Side-chain replacements in a minibinder for ComK

The target is competence protein ComK from Acholeplasmataceae.

Target sequence: MIYYIKNEADGGYVYPNRRKIAQSAKGALNKICMKYLTTIEGYLKSVEKIVSMKYKIPIVLSDTVSFFPTCCMKSYDVIFINFFAIEEIIYLENEIIFIFDETHQLKVNFKTKNYQRLVQTIFMILNYKKSLE

Starting binder sequence: LSLEERLRIAVLRAKRFLRQLRAFMKEFAAQIARDAADQGDDDDPDDPQAGTPAGKARKQARDAKQLRELKQALKDKEAKHRSLKRRLAAAEGQ

Predicted complex (target, then binder):
Amino acid sequence: MIYYIKNEADGGYVYPNRRKIAQSAKGALNKICMKYLTTIEGYLKSVEKIVSMKYKIPIVLSDTVSFFPTCCMKSYDVIFINFFAIEEIIYLENEIIFIFDETHQLKVNFKTKNYQRLVQTIFMILNYKKSLE
Amino acid sequence: LSLEERLRIAVLRAKRFLRQLRAFMKEFAAQIARDAADQGDDDDPDDPQAGTPAGKARKQARDAKQLRELKQALKDKEAKHRSLKRRLAAAEGQ
Repeated sequence: MIYYIKNEADGGYVYPNRRKIAQSAKGALNKICMKYLTTIEGYLKSVEKIVSMKYKIPIVLSDTVSFFPTCCMKSYDVIFINFFAIEEIIYLENEIIFIFDETHQLKVNFKTKNYQRLVQTIFMILNYKKSLE
Repeated sequence: LSLEERLRIAVLRAKRFLRQLRAFMKEFAAQIARDAADQGDDDDPDDPQAGTPAGKARKQARDAKQLRELKQALKDKEAKHRSLKRRLAAAEGQ
């Protein structure tokens, strides 16, 4: 299971295995999207009429694989977090600590309310996908 | 992968989904209660009528509908998780 995707000096890496799969984190996420027969651009166009948010839109590929960006997707500092890989969450006032296992954790500038709205959006998209079955 | 191994993975994935869904539903129900008491400052930034009586009513109706849908999704996923656990136990006995 992929925990998160981030940029390193030489490309886009998936964790926990720390394996380079593209030239950027966004490129790595797009390769994962293609396994689900979509792209980042195609996905975002498809969900624009369903979601009410314009920023940090989660990419919901399945009920086990859903990525959300920690900031602008074009930023070098972006991390794409797999929501379903999170084991534990520690809420601070303006930061969140995402714990994946004993050796993998991320501290992210993210307000609790904004994260809760993101999670609400993830489950809304999952319900929409189920309604089409 | 063997049937037993596929079922172990499916059981773990359902458990992770249920944990995330339950945690969210608890907080979402609390937020709905706060909004009904008009104590929250949680205006929808994408709704141009947020903060008006009509905007508050529309948000409350949308959120109530979503909570009902999530309650049904929880029941369905709990049933699936129990079914997967029974199938895993049967596979382990073979």

All structures and outcomes here are computed predictions, and none has been checked by experiment.

1. Is changing the starting binder's phenylalanine 17 to lysine harmful or helpful? Very harmful, the prediction says. Phe17, in the binder's first helix, rests against the target's Asp63, Phe84, Phe123 and Leu126. With lysine there, the binder cannot be placed reliably on the target. A charged amine probably fares badly in this largely hydrophobic patch, even with an aspartate nearby. The starting design remains the parent, meaning the best design so far, on which the next round builds.

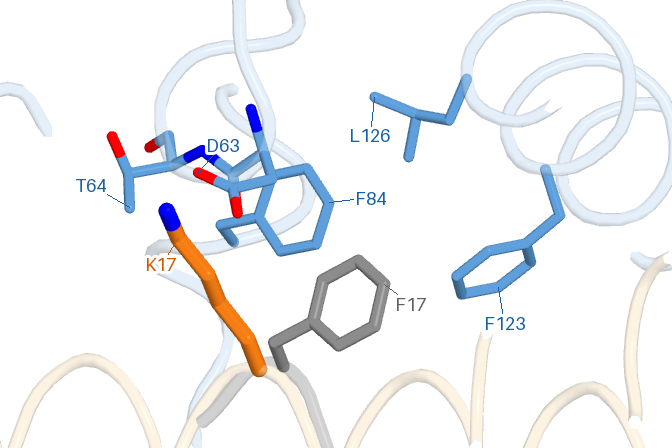
Phenylalanine 17 to lysine, overlaid on the parent's pose, with the old side chain gray, the new one orange, and target Asp63, Thr64, Phe84, Phe123 and Leu126 blue. These views use one predicted model apiece and draw its polar contacts as dashes; a bond that most other predictions lack is treated as absent in the text.

2. What does changing both phenylalanine 28 to leucine and alanine 73 to methionine do to binding? It greatly enhances predicted binding. In the first helix, Phe28 leans on target Gln120, which Leu28 only grazes. In the second, Ala73 hardly reaches target Asn127, whereas Met73 lies against both Asn127 and Leu126. Elsewhere, binder Arg13 meets target Met1, binder Glu27 hydrogen-bonds to target Gln116, and binder Asp46 forms a salt bridge with target Arg117. The long, flexible methionine plausibly fills empty space, but neither replacement is tried alone, so neither can take the credit. Both carry forward.

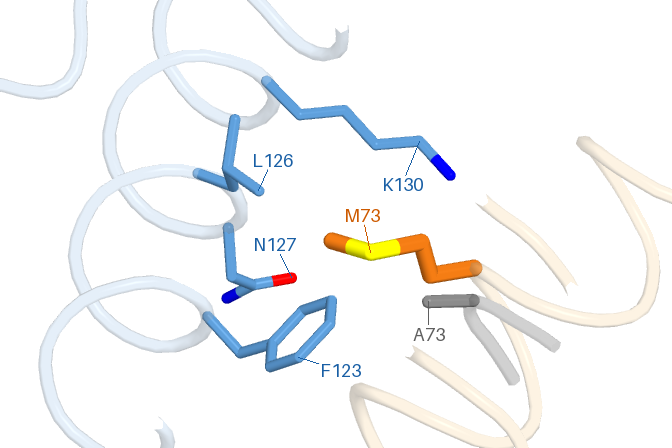
Alanine 73 to methionine, with target Phe123, Leu126, Asn127 and Lys130.

3. Where does the phenylalanine 17 to leucine variant stand relative to the parent? Far behind in predicted binding. Leu17 still touches the target's Asp63 and Phe84 but falls short of Phe123 and Leu126. Hydrogen bonds from binder Arg16 and Arg19 to the target backbone also disappear, as does that from binder Glu27 to target Gln116. Hydrophobicity alone seems insufficient without the ring's reach and flat face. Phe17 stays.

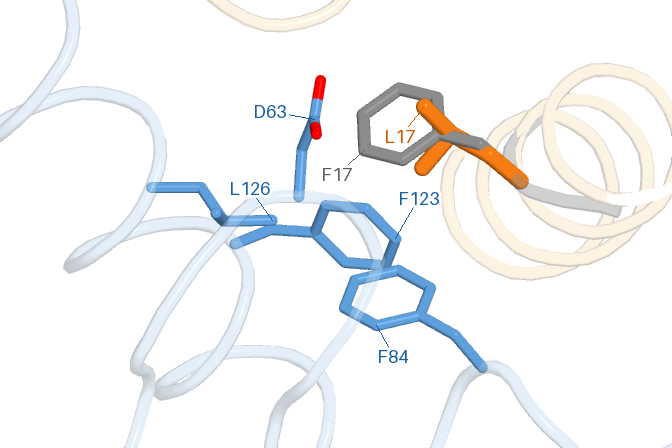
Phenylalanine 17 to leucine, with target Asp63, Phe84, Phe123 and Leu126.

4. If the parent's glutamate 27 were changed to valine, which way would binding move? Upward, by the prediction. In the first helix, Glu27 touches and hydrogen-bonds to target Gln116. Val27 keeps the contact without the bond, and binder Arg13 loses touch with target Met1. The contacts do not explain the gain, though a small nonpolar side chain may cost less to withdraw from water than a carboxylate. This variant becomes the parent.

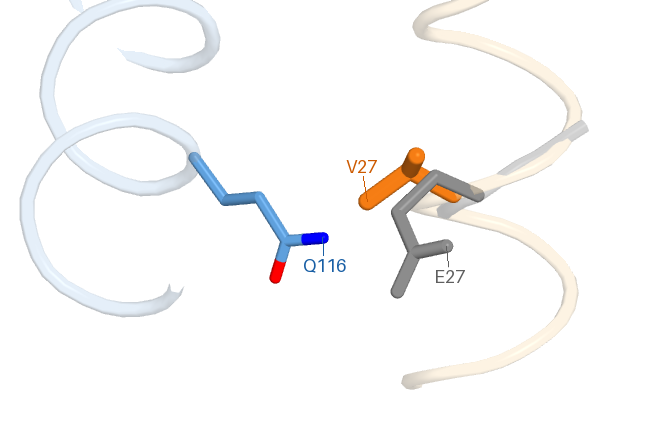
Glutamate 27 to valine, beside target Gln116.

5. Does changing phenylalanine 24 to tyrosine help or harm? It harms predicted binding. Either ring at this first-helix position sits against the target's Val119, Gln120 and Phe123, so no lost contact accounts for the result. One possibility is that tyrosine's hydroxyl becomes partly buried without a hydrogen-bond partner. The parent keeps Phe24.

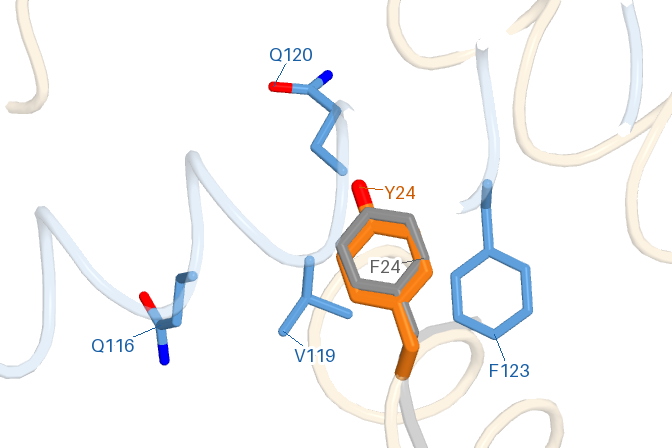
Phenylalanine 24 to tyrosine, with target Gln116, Val119, Gln120 and Phe123.

6. How does binding respond to changing aspartate 38 to glycine together with proline 45 to phenylalanine? It is predicted to stay about the same. Both positions lie in the loop between the binder's helices. Neither Asp38 nor Gly38 makes lasting contact with the target, and Phe45 rests on target Arg117 as Pro45 does. Binder Asp43 gains a salt bridge to target Lys113, without evident benefit. Neither replacement is kept.

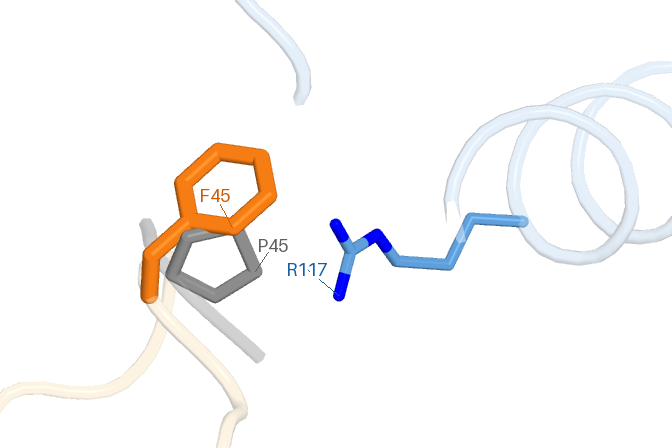
Proline 45 to phenylalanine, beside target Arg117.

7. Where does changing glutamate 69 to leucine place the design against the parent? About level in modelled binding. Glu69, in the second helix, touches target Asn127 and hydrogen-bonds to it, while leucine offers only the touch. The bond may be worth little because water can satisfy the same polar groups. Glu69 remains.

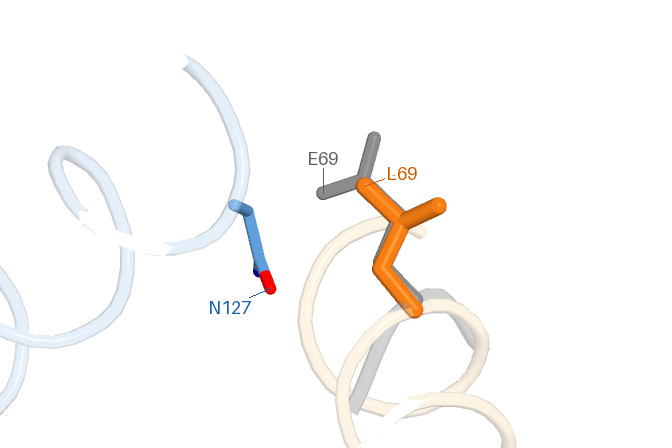
Glutamate 69 to leucine, beside target Asn127.

8. Suppose arginine 13 is changed to aspartate: in which direction does binding go? It is expected to rise. Both residues contact target Thr64 from the first helix. Meanwhile binder Arg16 loses its salt bridge to target Glu87, and binder Phe17 parts from target Phe123, so the contacts offer no clear reason for the improvement. Reversing the charge might ease repulsion within this arginine-rich helix. Asp13 joins the parent.

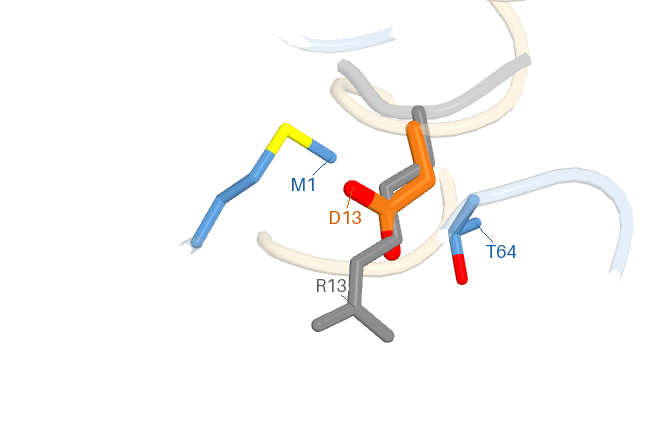
Arginine 13 to aspartate, with target Met1 and Thr64.

9. Is changing glutamine 66 to phenylalanine helpful or harmful? Neither, according to the prediction. From the second helix, Gln66 hydrogen-bonds to the backbone and side chain of target Gln120. Phe66 instead lies against the target's Phe123, Met124 and Asn127, and binder Met73 reaches target Lys130. However, the binder's Asp41, Pro45 and Asp63 lose their respective links to the target's Lys113, Arg117 and Gln120. New packing seems to offset lost polar bonds, and Gln66 is retained.

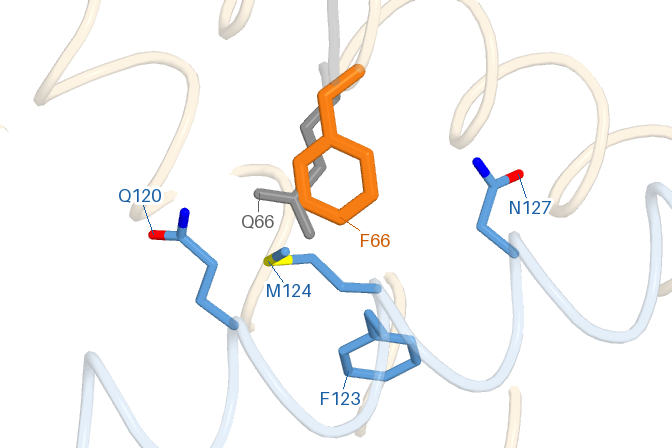
Glutamine 66 to phenylalanine, with target Gln120, Phe123, Met124 and Asn127.

10. What does changing aspartate 42 to glutamate do to binding? It leaves computed binding essentially unchanged. Asp42, in the loop, just brushes target Lys113. Glutamate carries the same charge on a longer side chain and makes fuller contact, but a meeting of such flexible side chains probably adds little. The replacement is dropped.

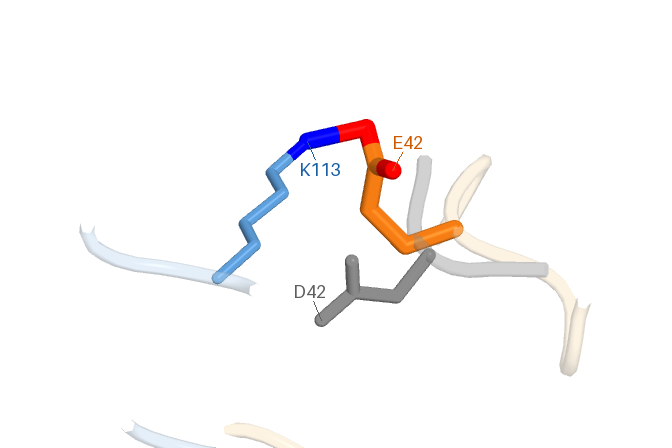
Aspartate 42 to glutamate, beside target Lys113.

11. How does the aspartate 44 to tyrosine variant compare with the parent? The two are roughly even in predicted binding. The loop's Asp44 forms a salt bridge with target Arg117, whereas Tyr44 leans against that arginine. Binder Pro45 loses its own contact there, and binder Phe17 regains target Phe123. Arginine can partner either a carboxylate or an aromatic ring, which may make this a fair exchange. Asp44 stays.

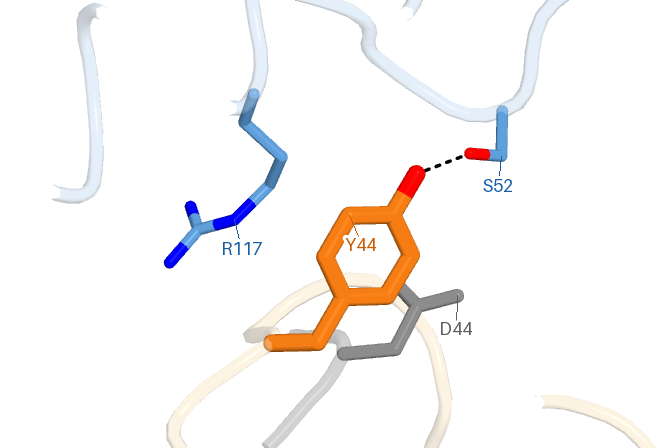
Aspartate 44 to tyrosine, with target Ser52 and Arg117.

12. Were aspartate 42 changed to glutamine, where would binding move? Probably nowhere, as the prediction stays flat. Neutral Gln42 skims the target's Lys113 and Arg117, where Asp42 skims only the lysine. Negative charge at this loop position therefore looks dispensable. The parent is unchanged.

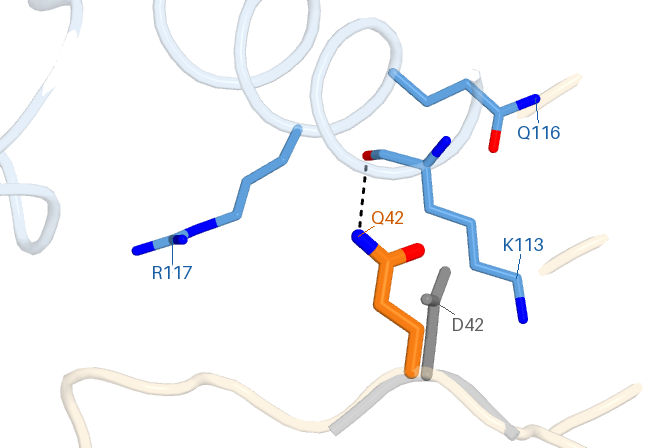
Aspartate 42 to glutamine, with target Lys113, Gln116 and Arg117.

13. Is changing proline 45 to phenylalanine, on its own, harmful or helpful? Neither, as modelled. Pro45 rests on target Arg117, but this time Phe45 finds no stable partner, and binder Asp46 slips away from target Ser52. Together with round 6, this suggests that little depends on whether this loop position touches the arginine. Pro45 is retained.

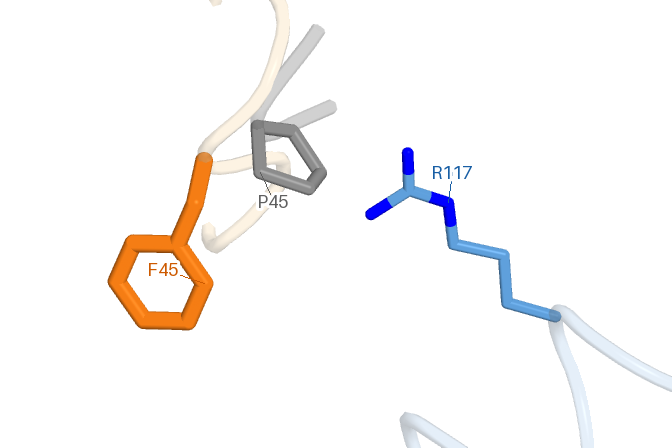
Proline 45 to phenylalanine, shown with target Arg117.

14. What effect does changing phenylalanine 17 to valine have? It impairs predicted binding. In the current parent, Phe17 contacts the target's Asp63, Phe84 and Leu126, while Val17 reaches only Phe84 and Thr64. Binder Asp13 loses target Thr64, and binder Met73 gains target Phe123. Like leucine, valine misses target Leu126, which supports the inference that smaller aliphatic side chains cannot span this patch. Phe17 stays.

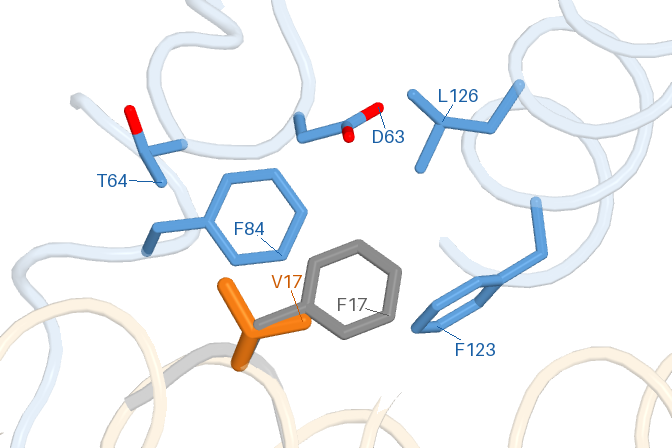
Phenylalanine 17 to valine, with target Asp63, Thr64, Phe84, Phe123 and Leu126.

15. Where does the lysine 77 to histidine variant stand against the parent? About level in computed binding. Lys77, in the second helix, makes a salt bridge with target Asp63. His77 hydrogen-bonds to the same aspartate, and binder Phe17 again touches target Phe123. One polar interaction appears able to stand in for the other. Lys77 remains.

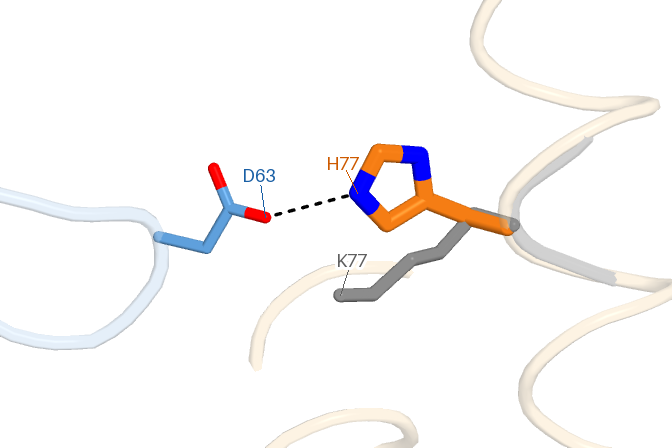
Lysine 77 to histidine, beside target Asp63.

16. If the parent took on both glutamine 66 to phenylalanine and lysine 77 to glutamine, which way would binding shift? It is expected to hold steady. Phe66 trades the hydrogen bonds to target Gln120 for contact with target Phe123 and Met124. Gln77 gives up the salt bridge and only grazes target Asp63. The binder's own Asp63 loses its bond to target Gln120, and binder Leu70 leaves target Phe123. The salt bridge seems inessential, although the paired replacements could mask each other. Neither is kept.

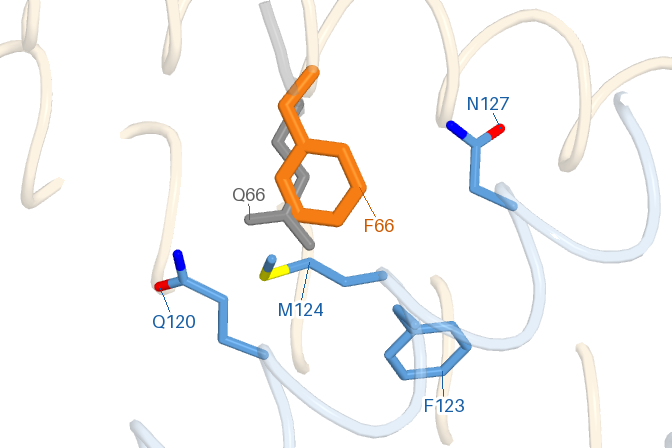
Glutamine 66 to phenylalanine, shown with target Gln120, Phe123, Met124 and Asn127.

17. Does changing glutamine 72 to asparagine harm or help? Neither, the prediction suggests. Both amides, on the second helix, make only glancing contact with target Lys130, so shortening the side chain presumably has little to disturb. The parent keeps Gln72.

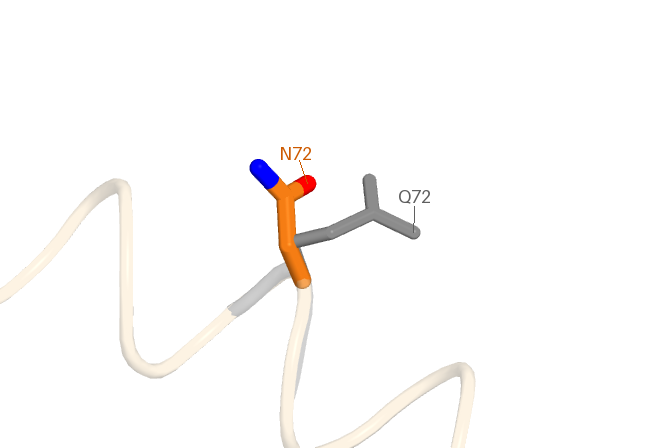
Glutamine 72 to asparagine, with no target residue near enough to draw.

18. What happens to binding when aspartate 42 is changed to asparagine? Predicted binding is much the same. Asparagine keeps roughly the shape of aspartate without the charge, and the faint contact with target Lys113 fades. As with glutamate and glutamine, the result points to a peripheral loop position. Asp42 stays.

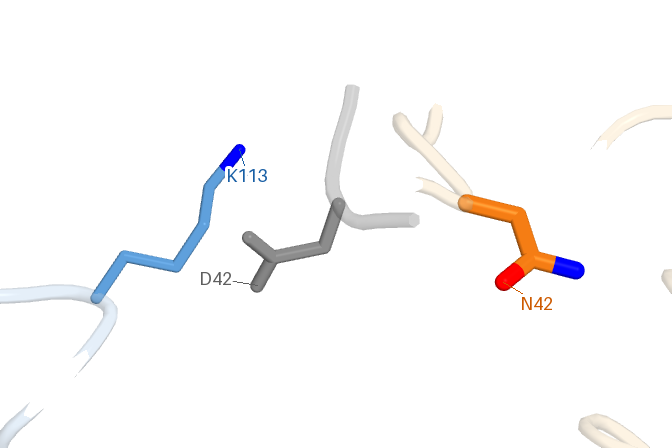
Aspartate 42 to asparagine, with target Lys113.

19. Where does the phenylalanine 17 to tyrosine variant stand relative to the parent? About level with it in predicted binding. Tyr17 preserves the contacts with the target's Asp63, Phe84 and Leu126. Set beside lysine, leucine and valine, it implies that an aromatic ring is what matters here, with a hydroxyl tolerated better than at binder position 24. The parent keeps Phe17.

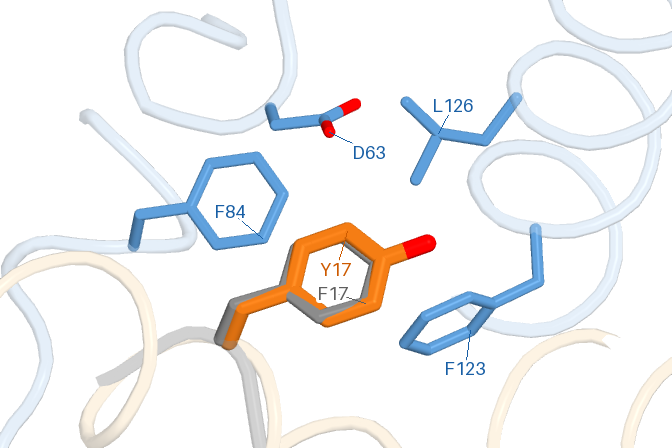
Phenylalanine 17 to tyrosine, with target Asp63, Phe84, Phe123 and Leu126.

The best design overall is the one from round 8, which is predicted to bind far better than the start. It carries arginine 13 to aspartate, glutamate 27 to valine, phenylalanine 28 to leucine and alanine 73 to methionine.

Final binder sequence: LSLEERLRIAVLDAKRFLRQLRAFMKVLAAQIARDAADQGDDDDPDDPQAGTPAGKARKQARDAKQLRELKQMLKDKEAKHRSLKRRLAAAEGQ

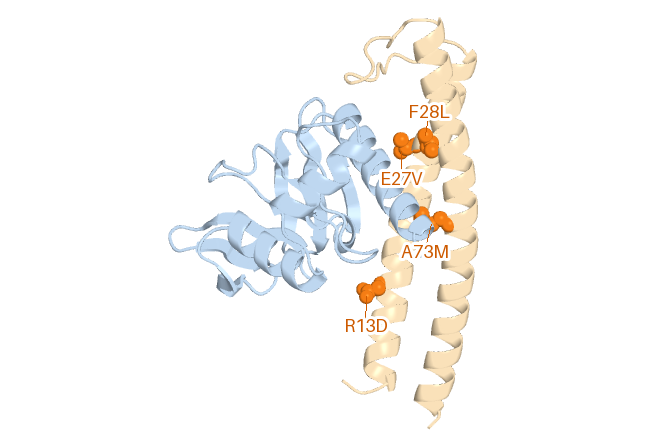
The whole final complex, with the target pale blue, the binder pale orange and the side chains that differ from the start as orange spheres.

Against this target, the predictions favor aromatic anchors on the binder's first helix. Position 17 does best with phenylalanine or tyrosine spanning the target's Asp63, Phe84 and Leu126, and lysine, leucine and valine are to be avoided there. Position 24 prefers phenylalanine to tyrosine against the target's Val119, Gln120 and Phe123. Valine is favored over glutamate at 27 and aspartate over arginine at 13, for reasons the contacts leave open. Methionine at 73, reaching target Leu126 and Asn127, is favored in combination with leucine at 28.

Around these positions, binder Leu21 and Leu70 lie against target Phe123, binder Arg19 and Gln20 hydrogen-bond to the target backbone, and binder Asp76 pairs with target Lys130. None of these is varied, so their importance is unknown.

The predictions are more permissive in the binder's acidic loop, which faces target Lys113 and Arg117, and at second-helix positions 66, 69, 72 and 77, where every replacement tried comes out about even. They favor preserving the aromatic anchors and the nonpolar contacts nearby, and show little reward for reworking these polar surroundings.